# Shaping a nanobody against a peptide ABC transporter substrate-binding protein

The target was a peptide ABC transporter substrate-binding protein from a Gammaproteobacteria bacterium, possibly just one domain of it.

Target sequence: MVVIKKSDWIKFKAVKKQALEKFCTNALAEFEATIHDESLSKHERYLKLYSSVQETDKKLGQIFNGLSRSRASWQMMMIRAEGLVEDEALEEMSEAFREQSTQIRWEDN

The binder was a 115-residue nanobody, numbered sequentially along its chain rather than by an antibody convention.

Starting sequence: QVQLQESGGGLVQAGGSLRLSCAASGSAIKNAVMTWYRQAPGKQREWVATMFFNGRLKYASSVEGRFTLSRDNAKNTVYLQMNSLKPEDTAVYYCNLSRDGKSYWGQGTQVTVSS

Folding the sequences together gives this model.
Amino acid sequence: MVVIKKSDWIKFKAVKKQALEKFCTNALAEFEATIHDESLSKHERYLKLYSSVQETDKKLGQIFNGLSRSRASWQMMMIRAEGLVEDEALEEMSEAFREQSTQIRWEDN
Amino acid sequence: QVQLQESGGGLVQAGGSLRLSCAASGSAIKNAVMTWYRQAPGKQREWVATMFFNGRLKYASSVEGRFTLSRDNAKNTVYLQMNSLKPEDTAVYYCNLSRDGKSYWGQGTQVTVSS
């Protein structure tokens, strides 16, 4: 894997910080939905909230843990797959980095 | 400044359909978490449905299968298609936009379902 250019690395660090805030915004929206879910008892909401926080924290670690140039492409790929980066920020990256961080999918041919 | 305008409410017979709209200005909805809530007189605010950043959708169990969220990014508008309406769906429906640690609310649109 080609080492990320310094200019892309600086921009990637900013993108990662922004993506973490977006991830947390999604998580907090899910927690608020649970708190206001009138189809659940108070105890059920408590238990669901507890498990949702644990699951969300695990996913946060999988996407955002570690800050290294060697991981940047993988982390950006996951950030893009989760919809956590704006198009404008992607346009500021080099074409090479955008291609390295493109989501890989299994698709029918 | 972010503003939200709900529309599409009204009076409908049970079993009928309505489509609510939430038009946003001052912020692109593709960059926000969009949520519908509802509140009937004398009751607590109830979560209805959420559209997350990645396009994932979640619905309260009381509306799942009957309500559908969608969006039109070009019109900066979120829609709530409400089918098979029941009198229990009678409420003021509020749109919420959440981004960057801030939350914005519309003024609401009244939905009344007669039996």

The site followed a helical stretch of the target from Q18 to H36, continued into the D37–S39 loop, and included a second patch around E82–E86. All structures and binding outcomes here were computed, not measured. Each variant was built on the baseline, the best design at that point, and compared with it.

## 1. F52->I + F53->S

In the binder's CDR2, F52 packed on target N26, A29 and E30, while F53 lay against K22, T25 and N26 and had a backbone hydrogen bond with N26. Replacing both was predicted to be strongly deleterious. No reliable pose emerged, perhaps because the smaller side chains could not cover the helix as the rings had.

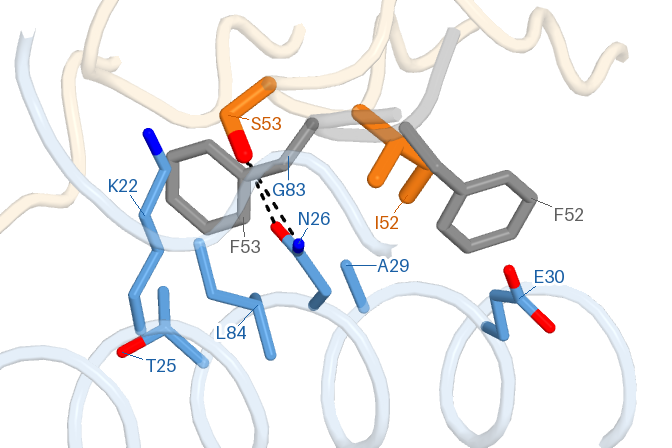
F52->I + F53->S near target K22, T25, N26, A29 and E30, with old side chains gray, new ones orange and target residues blue. Dashes in these pictures mark polar contacts in a single prediction; some don't hold up in repeat predictions, and the text doesn't count them.

## 2. F53->S

Alone, this swap removed the ring beside target K22, T25 and N26. The variant came out behind in the prediction and could not be placed with confidence. Serine can still make backbone hydrogen bonds, so lost packing was the likelier cause.

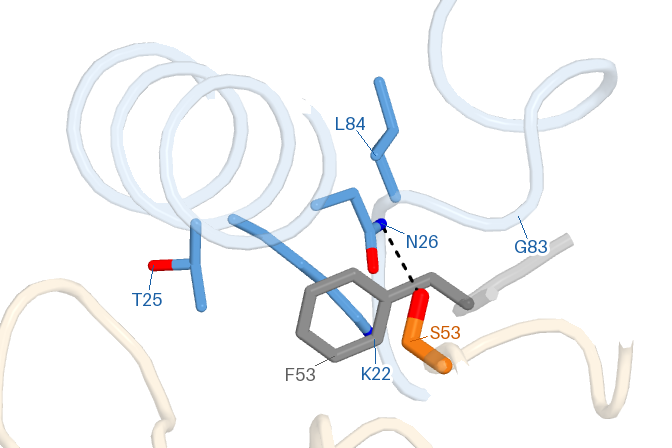
F53->S beside target K22, T25 and N26.

## 3. S98->W

Binder S98, in CDR3, only grazed target T25. Tryptophan was predicted to be deleterious. The pose became uncertain, suggesting too little room for so large a ring.

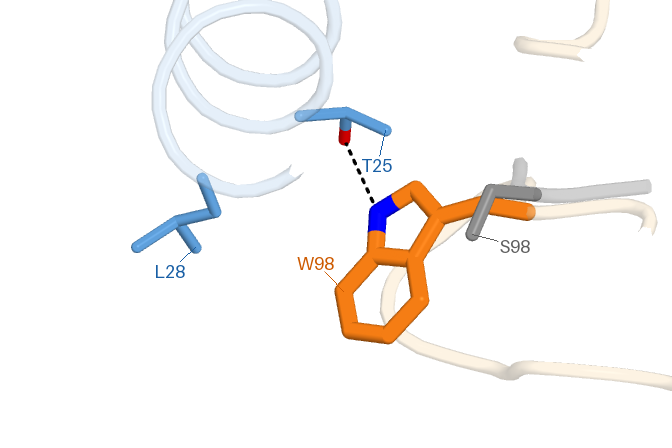
S98->W near target T25 and L28.

## 4. F52->S + F53->L

These swaps replaced the rings covering the target helix from K22 to E30. The pair came out far behind in the prediction, with no dependable pose. Keeping a hydrophobic residue at 53 was apparently insufficient with serine next door.

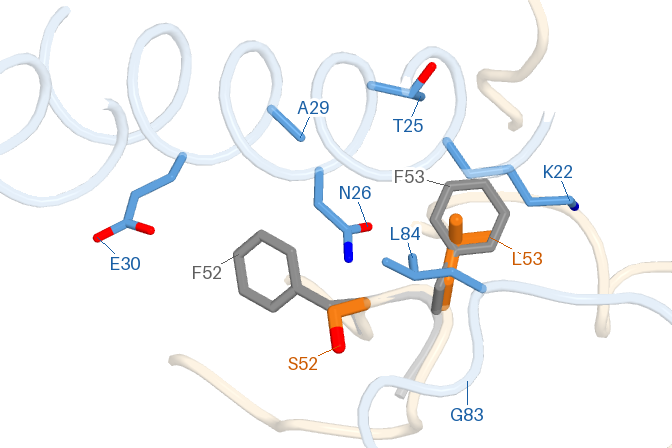
F52->S + F53->L laid onto the earlier design's pose, near target K22, N26, A29 and E30.

## 5. F53->V + K58->E

Binder F53 rested on target K22, T25 and N26, and K58, also in CDR2, formed a salt bridge with E30. The prediction put this variant far behind. Its pose was unresolved. Glutamate would be expected to repel E30, but that effect could not be separated from losing the ring.

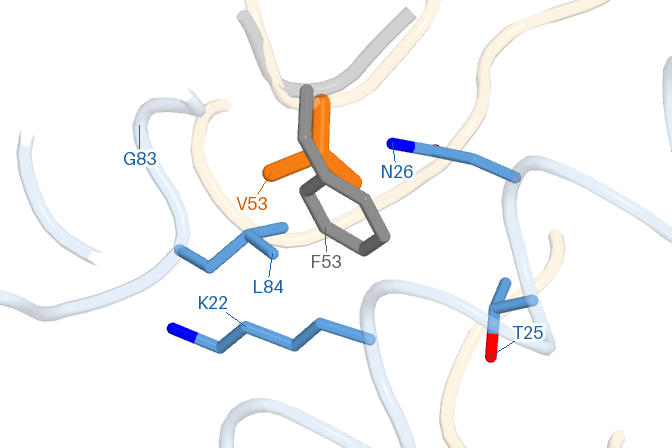
F53->V beside target K22, T25 and N26.

## 6. V33->F + F52->L

Binder V33, in CDR1, sat on target T25, N26 and A29, sharing the last two with F52. Together the swaps were predicted to be highly deleterious. No convincing complex formed; crowding at 33, thinner packing at 52, or both could have been responsible.

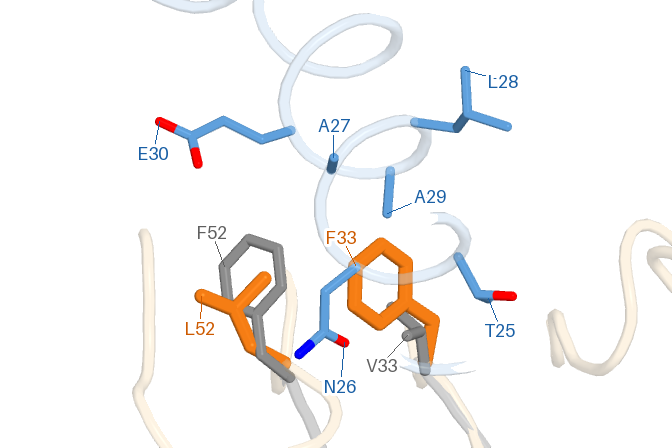
V33->F + F52->L laid onto the earlier design's pose, near target T25, N26, A29 and E30.

## 7. F53->Y + D100->L

Binder F53 packed on target K22, T25 and N26, whereas CDR3's D100 just brushed T25. This combination came out behind in the prediction.

Y53 kept K22 and N26 and reached L84, but lost T25 and the backbone bond. L100 packed on Q18, and binder G101 gained a backbone hydrogen bond with T25. Meanwhile, framework Y37 and R45 lost target H36, and E46 lost E38. The binder may have shifted at the framework's expense.

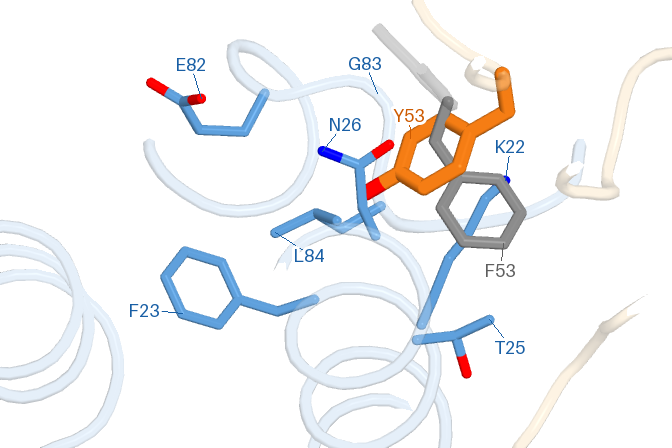
F53->Y near target K22, T25, N26 and L84.

## 8. F53->Y + R99->N

The ring on target K22, T25 and N26 again gained a hydroxyl, this time alongside a swap of CDR3's R99, which formed a salt bridge with E86. The pair was predicted to be beneficial and became the baseline.

Y53 kept all of phenylalanine's contacts and added L84. N99 hydrogen-bonded to K22, binder D100 formed a salt bridge with K22, and both D100 and G101 made backbone hydrogen bonds with T25. V33 lost T25 and A29. Removing a positive charge near K22 may have helped CDR3 settle, although neither swap was tested alone.

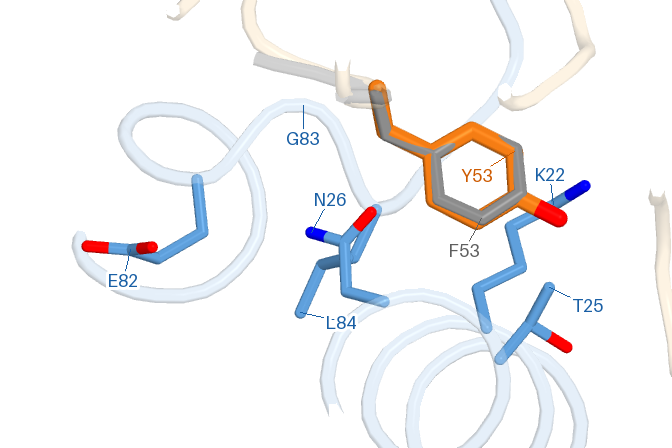
F53->Y among target K22, T25, N26, E82 and L84.

## 9. S98->R

Binder S98 still had only a glancing contact with target T25. Arginine came out behind in the prediction. It packed on T25 and formed a salt bridge with E32, but the N99–K22 and G101–T25 bonds disappeared, as did K58's packing on E30. Accommodating the long side chain probably cost more than the new bridge repaid.

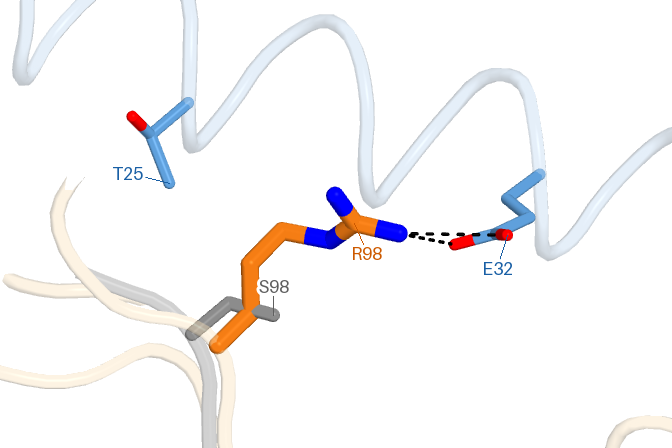
S98->R with target T25 and E32.

## 10. S98->W

Tryptophan again replaced the serine skimming target T25, now on the baseline carrying Y53 and N99. It was predicted to be strongly deleterious. Once more no pose was trustworthy, consistent with a cramped position.

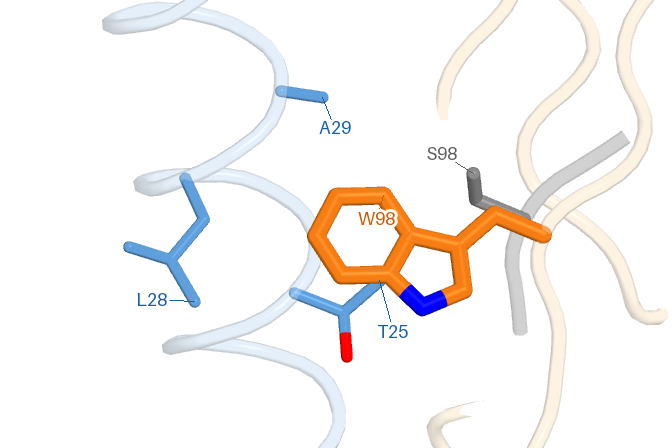
S98->W near target T25, L28 and A29.

## 11. S98->H

Histidine put a smaller, more polar ring in place of the serine beside target T25. The variant fell far behind in the prediction and lacked a reliable pose. All the replacements tried here were larger than serine, making bulk their likeliest shared problem.

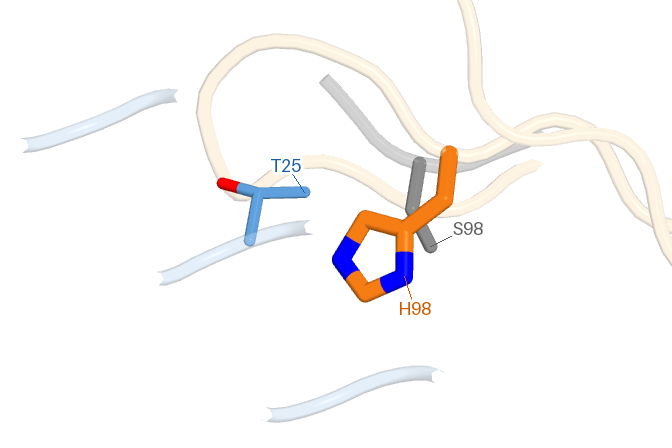
S98->H beside target T25.

## 12. G101->N

Binder G101 had a backbone hydrogen bond with target T25. The swap was predicted to be neutral, and the baseline stayed.

N101 made no lasting contact, and the N99–K22 and D100–T25 bonds were lost. However, V33 regained T25 and A29, and Y37 hydrogen-bonded to E32. These changes may have roughly cancelled.

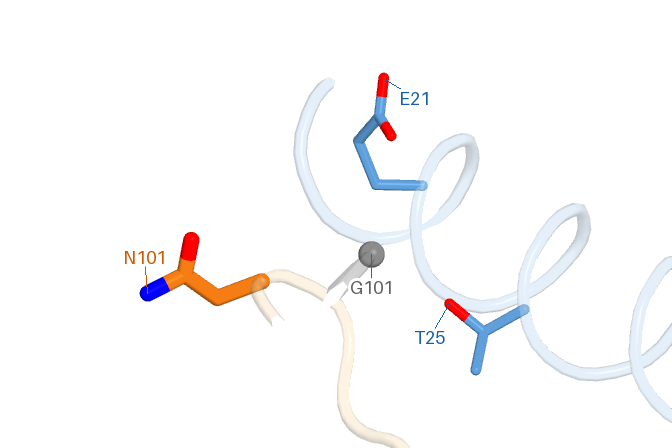
G101->N near target E21 and T25.

## 13. N99->G

Binder N99 hydrogen-bonded to target K22. With glycine there, the design came out far behind in the prediction.

G99 had no stable contact. V33 regained T25, but the R45–H36 bond vanished, along with packing of Y53 on L84 and binder N54 on E82. Variant 12 had lost the K22 bond without a net penalty, so a looser CDR3 backbone was a more plausible explanation.

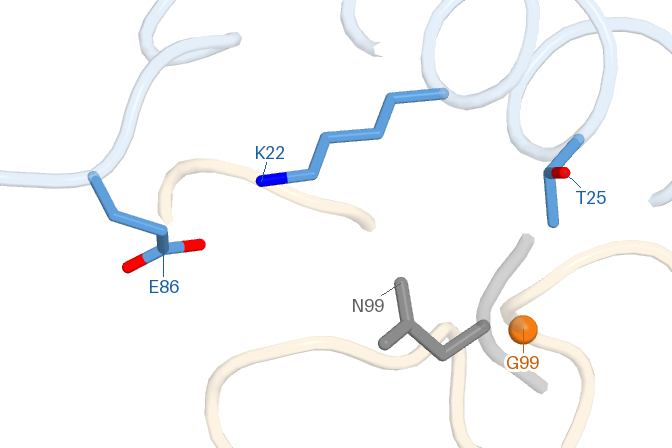
N99->G near target K22, T25 and E86.

## 14. K102->G

Binder K102, in CDR3, had no persistent contact with the target. Glycine came out ahead in the prediction and was carried forward.

G102 made no steady contact either. V33 regained A29, while N99 lost its bond to K22 and D100 lost its links to K22 and T25. These contacts did not explain the gain; altered loop shape or charge may have contributed.

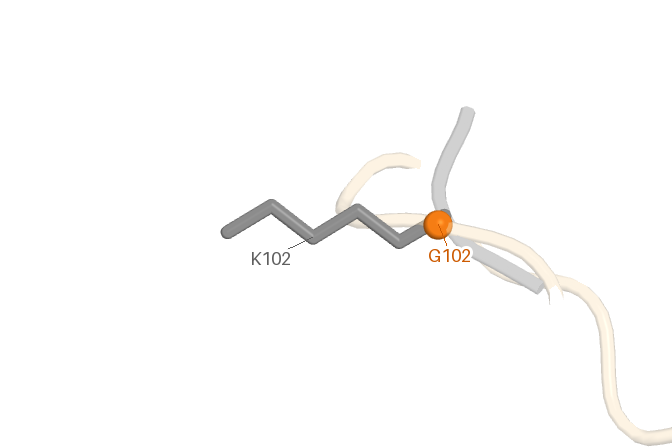
K102->G, with no target residue close enough to be drawn.

## 15. N31->F + D100->E

In CDR1, N31 packed on target E86, while binder D100 now hydrogen-bonded to Q18 and packed on E21. The swaps were predicted to be deleterious.

F31 still touched E86, and E100 kept E21 but exchanged the Q18 bond for a salt bridge with K22. That exchange may have been unfavorable, or a nonpolar ring may have suited the acidic E86 poorly.

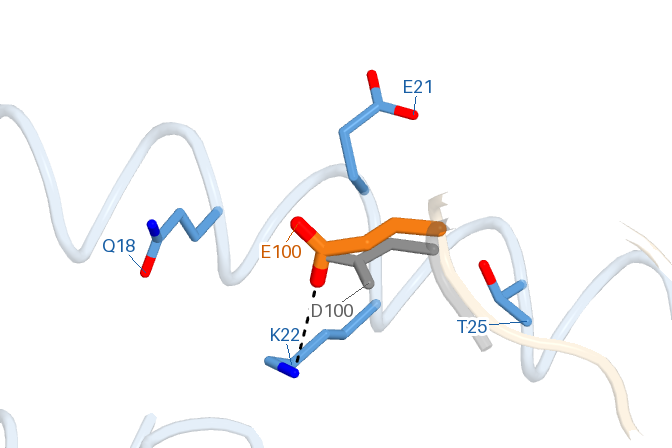
D100->E among target Q18, E21, K22 and T25.

## 16. V33->I + N54->D

Binder V33 packed on target T25, N26 and A29, and CDR2's N54 lay against E82. This variant came out far behind in the prediction, with no well-defined pose. Aspartate placed a negative charge beside a glutamate, a plausible source of repulsion.

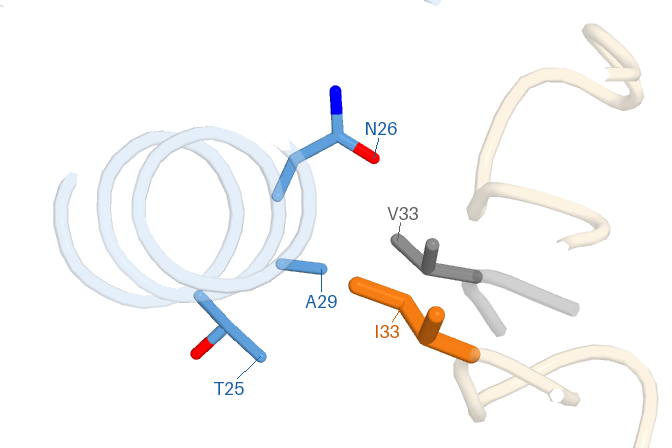
V33->I near target T25, N26 and A29.

## 17. V33->I

This swap alone added one carbon to the side chain on target T25, N26 and A29. It was predicted to be deleterious, though less so than the preceding pair, implicating N54->D in that larger loss. I33 kept all three partners, but binder D100 lost its bond to Q18. Valine probably already filled the available space.

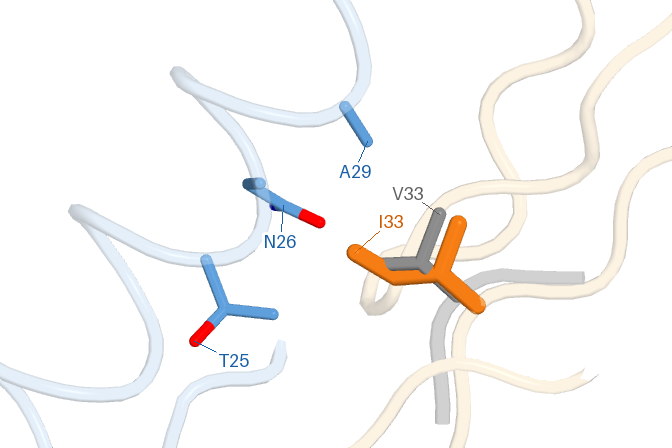
V33->I against target T25, N26 and A29.

## 18. I29->V + D100->P

CDR1's I29 had no consistent target contact, while binder D100 bonded to Q18 and packed on E21. The pair came out ahead in the prediction and became the baseline.

V29 likewise stayed off the target. P100 packed on E21 and K22, and binder N31 gained hydrogen bonds to K22 and E86. Proline may have stiffened CDR3 while removing a negative charge beside E21, and valine may have repositioned CDR1. Their contributions were not separated.

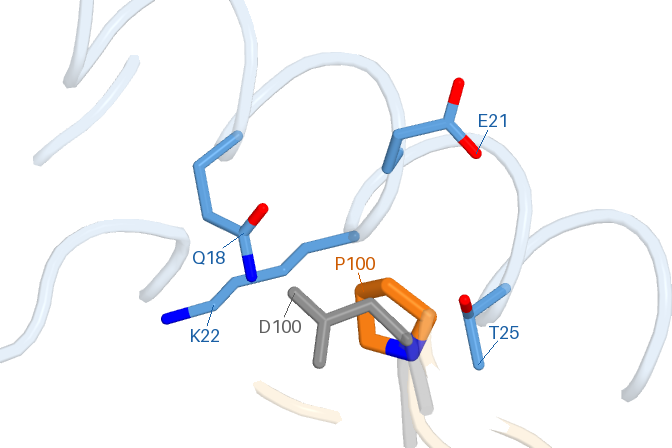
D100->P near target Q18, E21, K22 and T25.

## What the target wants from a binder

The best design carried I29->V + F53->Y + R99->N + D100->P + K102->G. It came out far ahead of the start in the prediction, with a confidently modelled interface.

Final sequence: QVQLQESGGGLVQAGGSLRLSCAASGSAVKNAVMTWYRQAPGKQREWVATMFYNGRLKYASSVEGRFTLSRDNAKNTVYLQMNSLKPEDTAVYYCNLSNPGGSYWGQGTQVTVSS

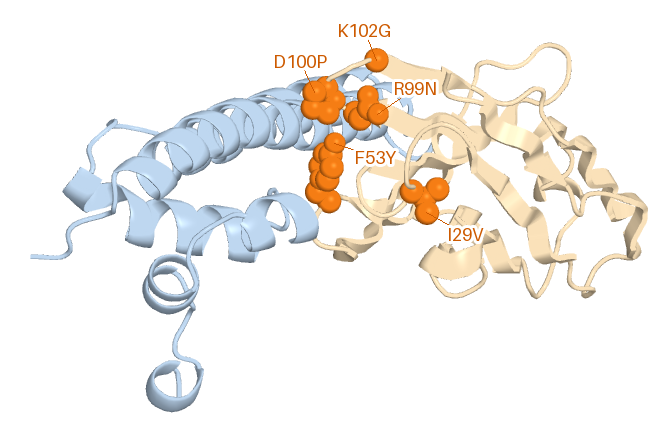
The final complex, with the target pale blue, the binder pale orange and side chains that differ from the start as orange spheres.

The predictions favored aromatic binder residues at 52 and 53 over the target's K22–E30 helix, with valine at 33 and a small serine at 98 beside them. Around this core, the best design used neutral polar N31 and N54 against target E86 and E82, and positive R56 and K58 against E30. Framework Y37, R45, E46, W47 and S61 held the A33–S39 end, although they were never swapped.

In CDR3, the favored combination was asparagine at 99, proline at 100 and glycine at 102. The predictions argued against losing the CDR2 rings, adding bulk at 33 or 98, placing glycine at 99 and, less directly, setting acidic side chains against target E30 or E82. A new salt bridge did not by itself ensure better predicted binding.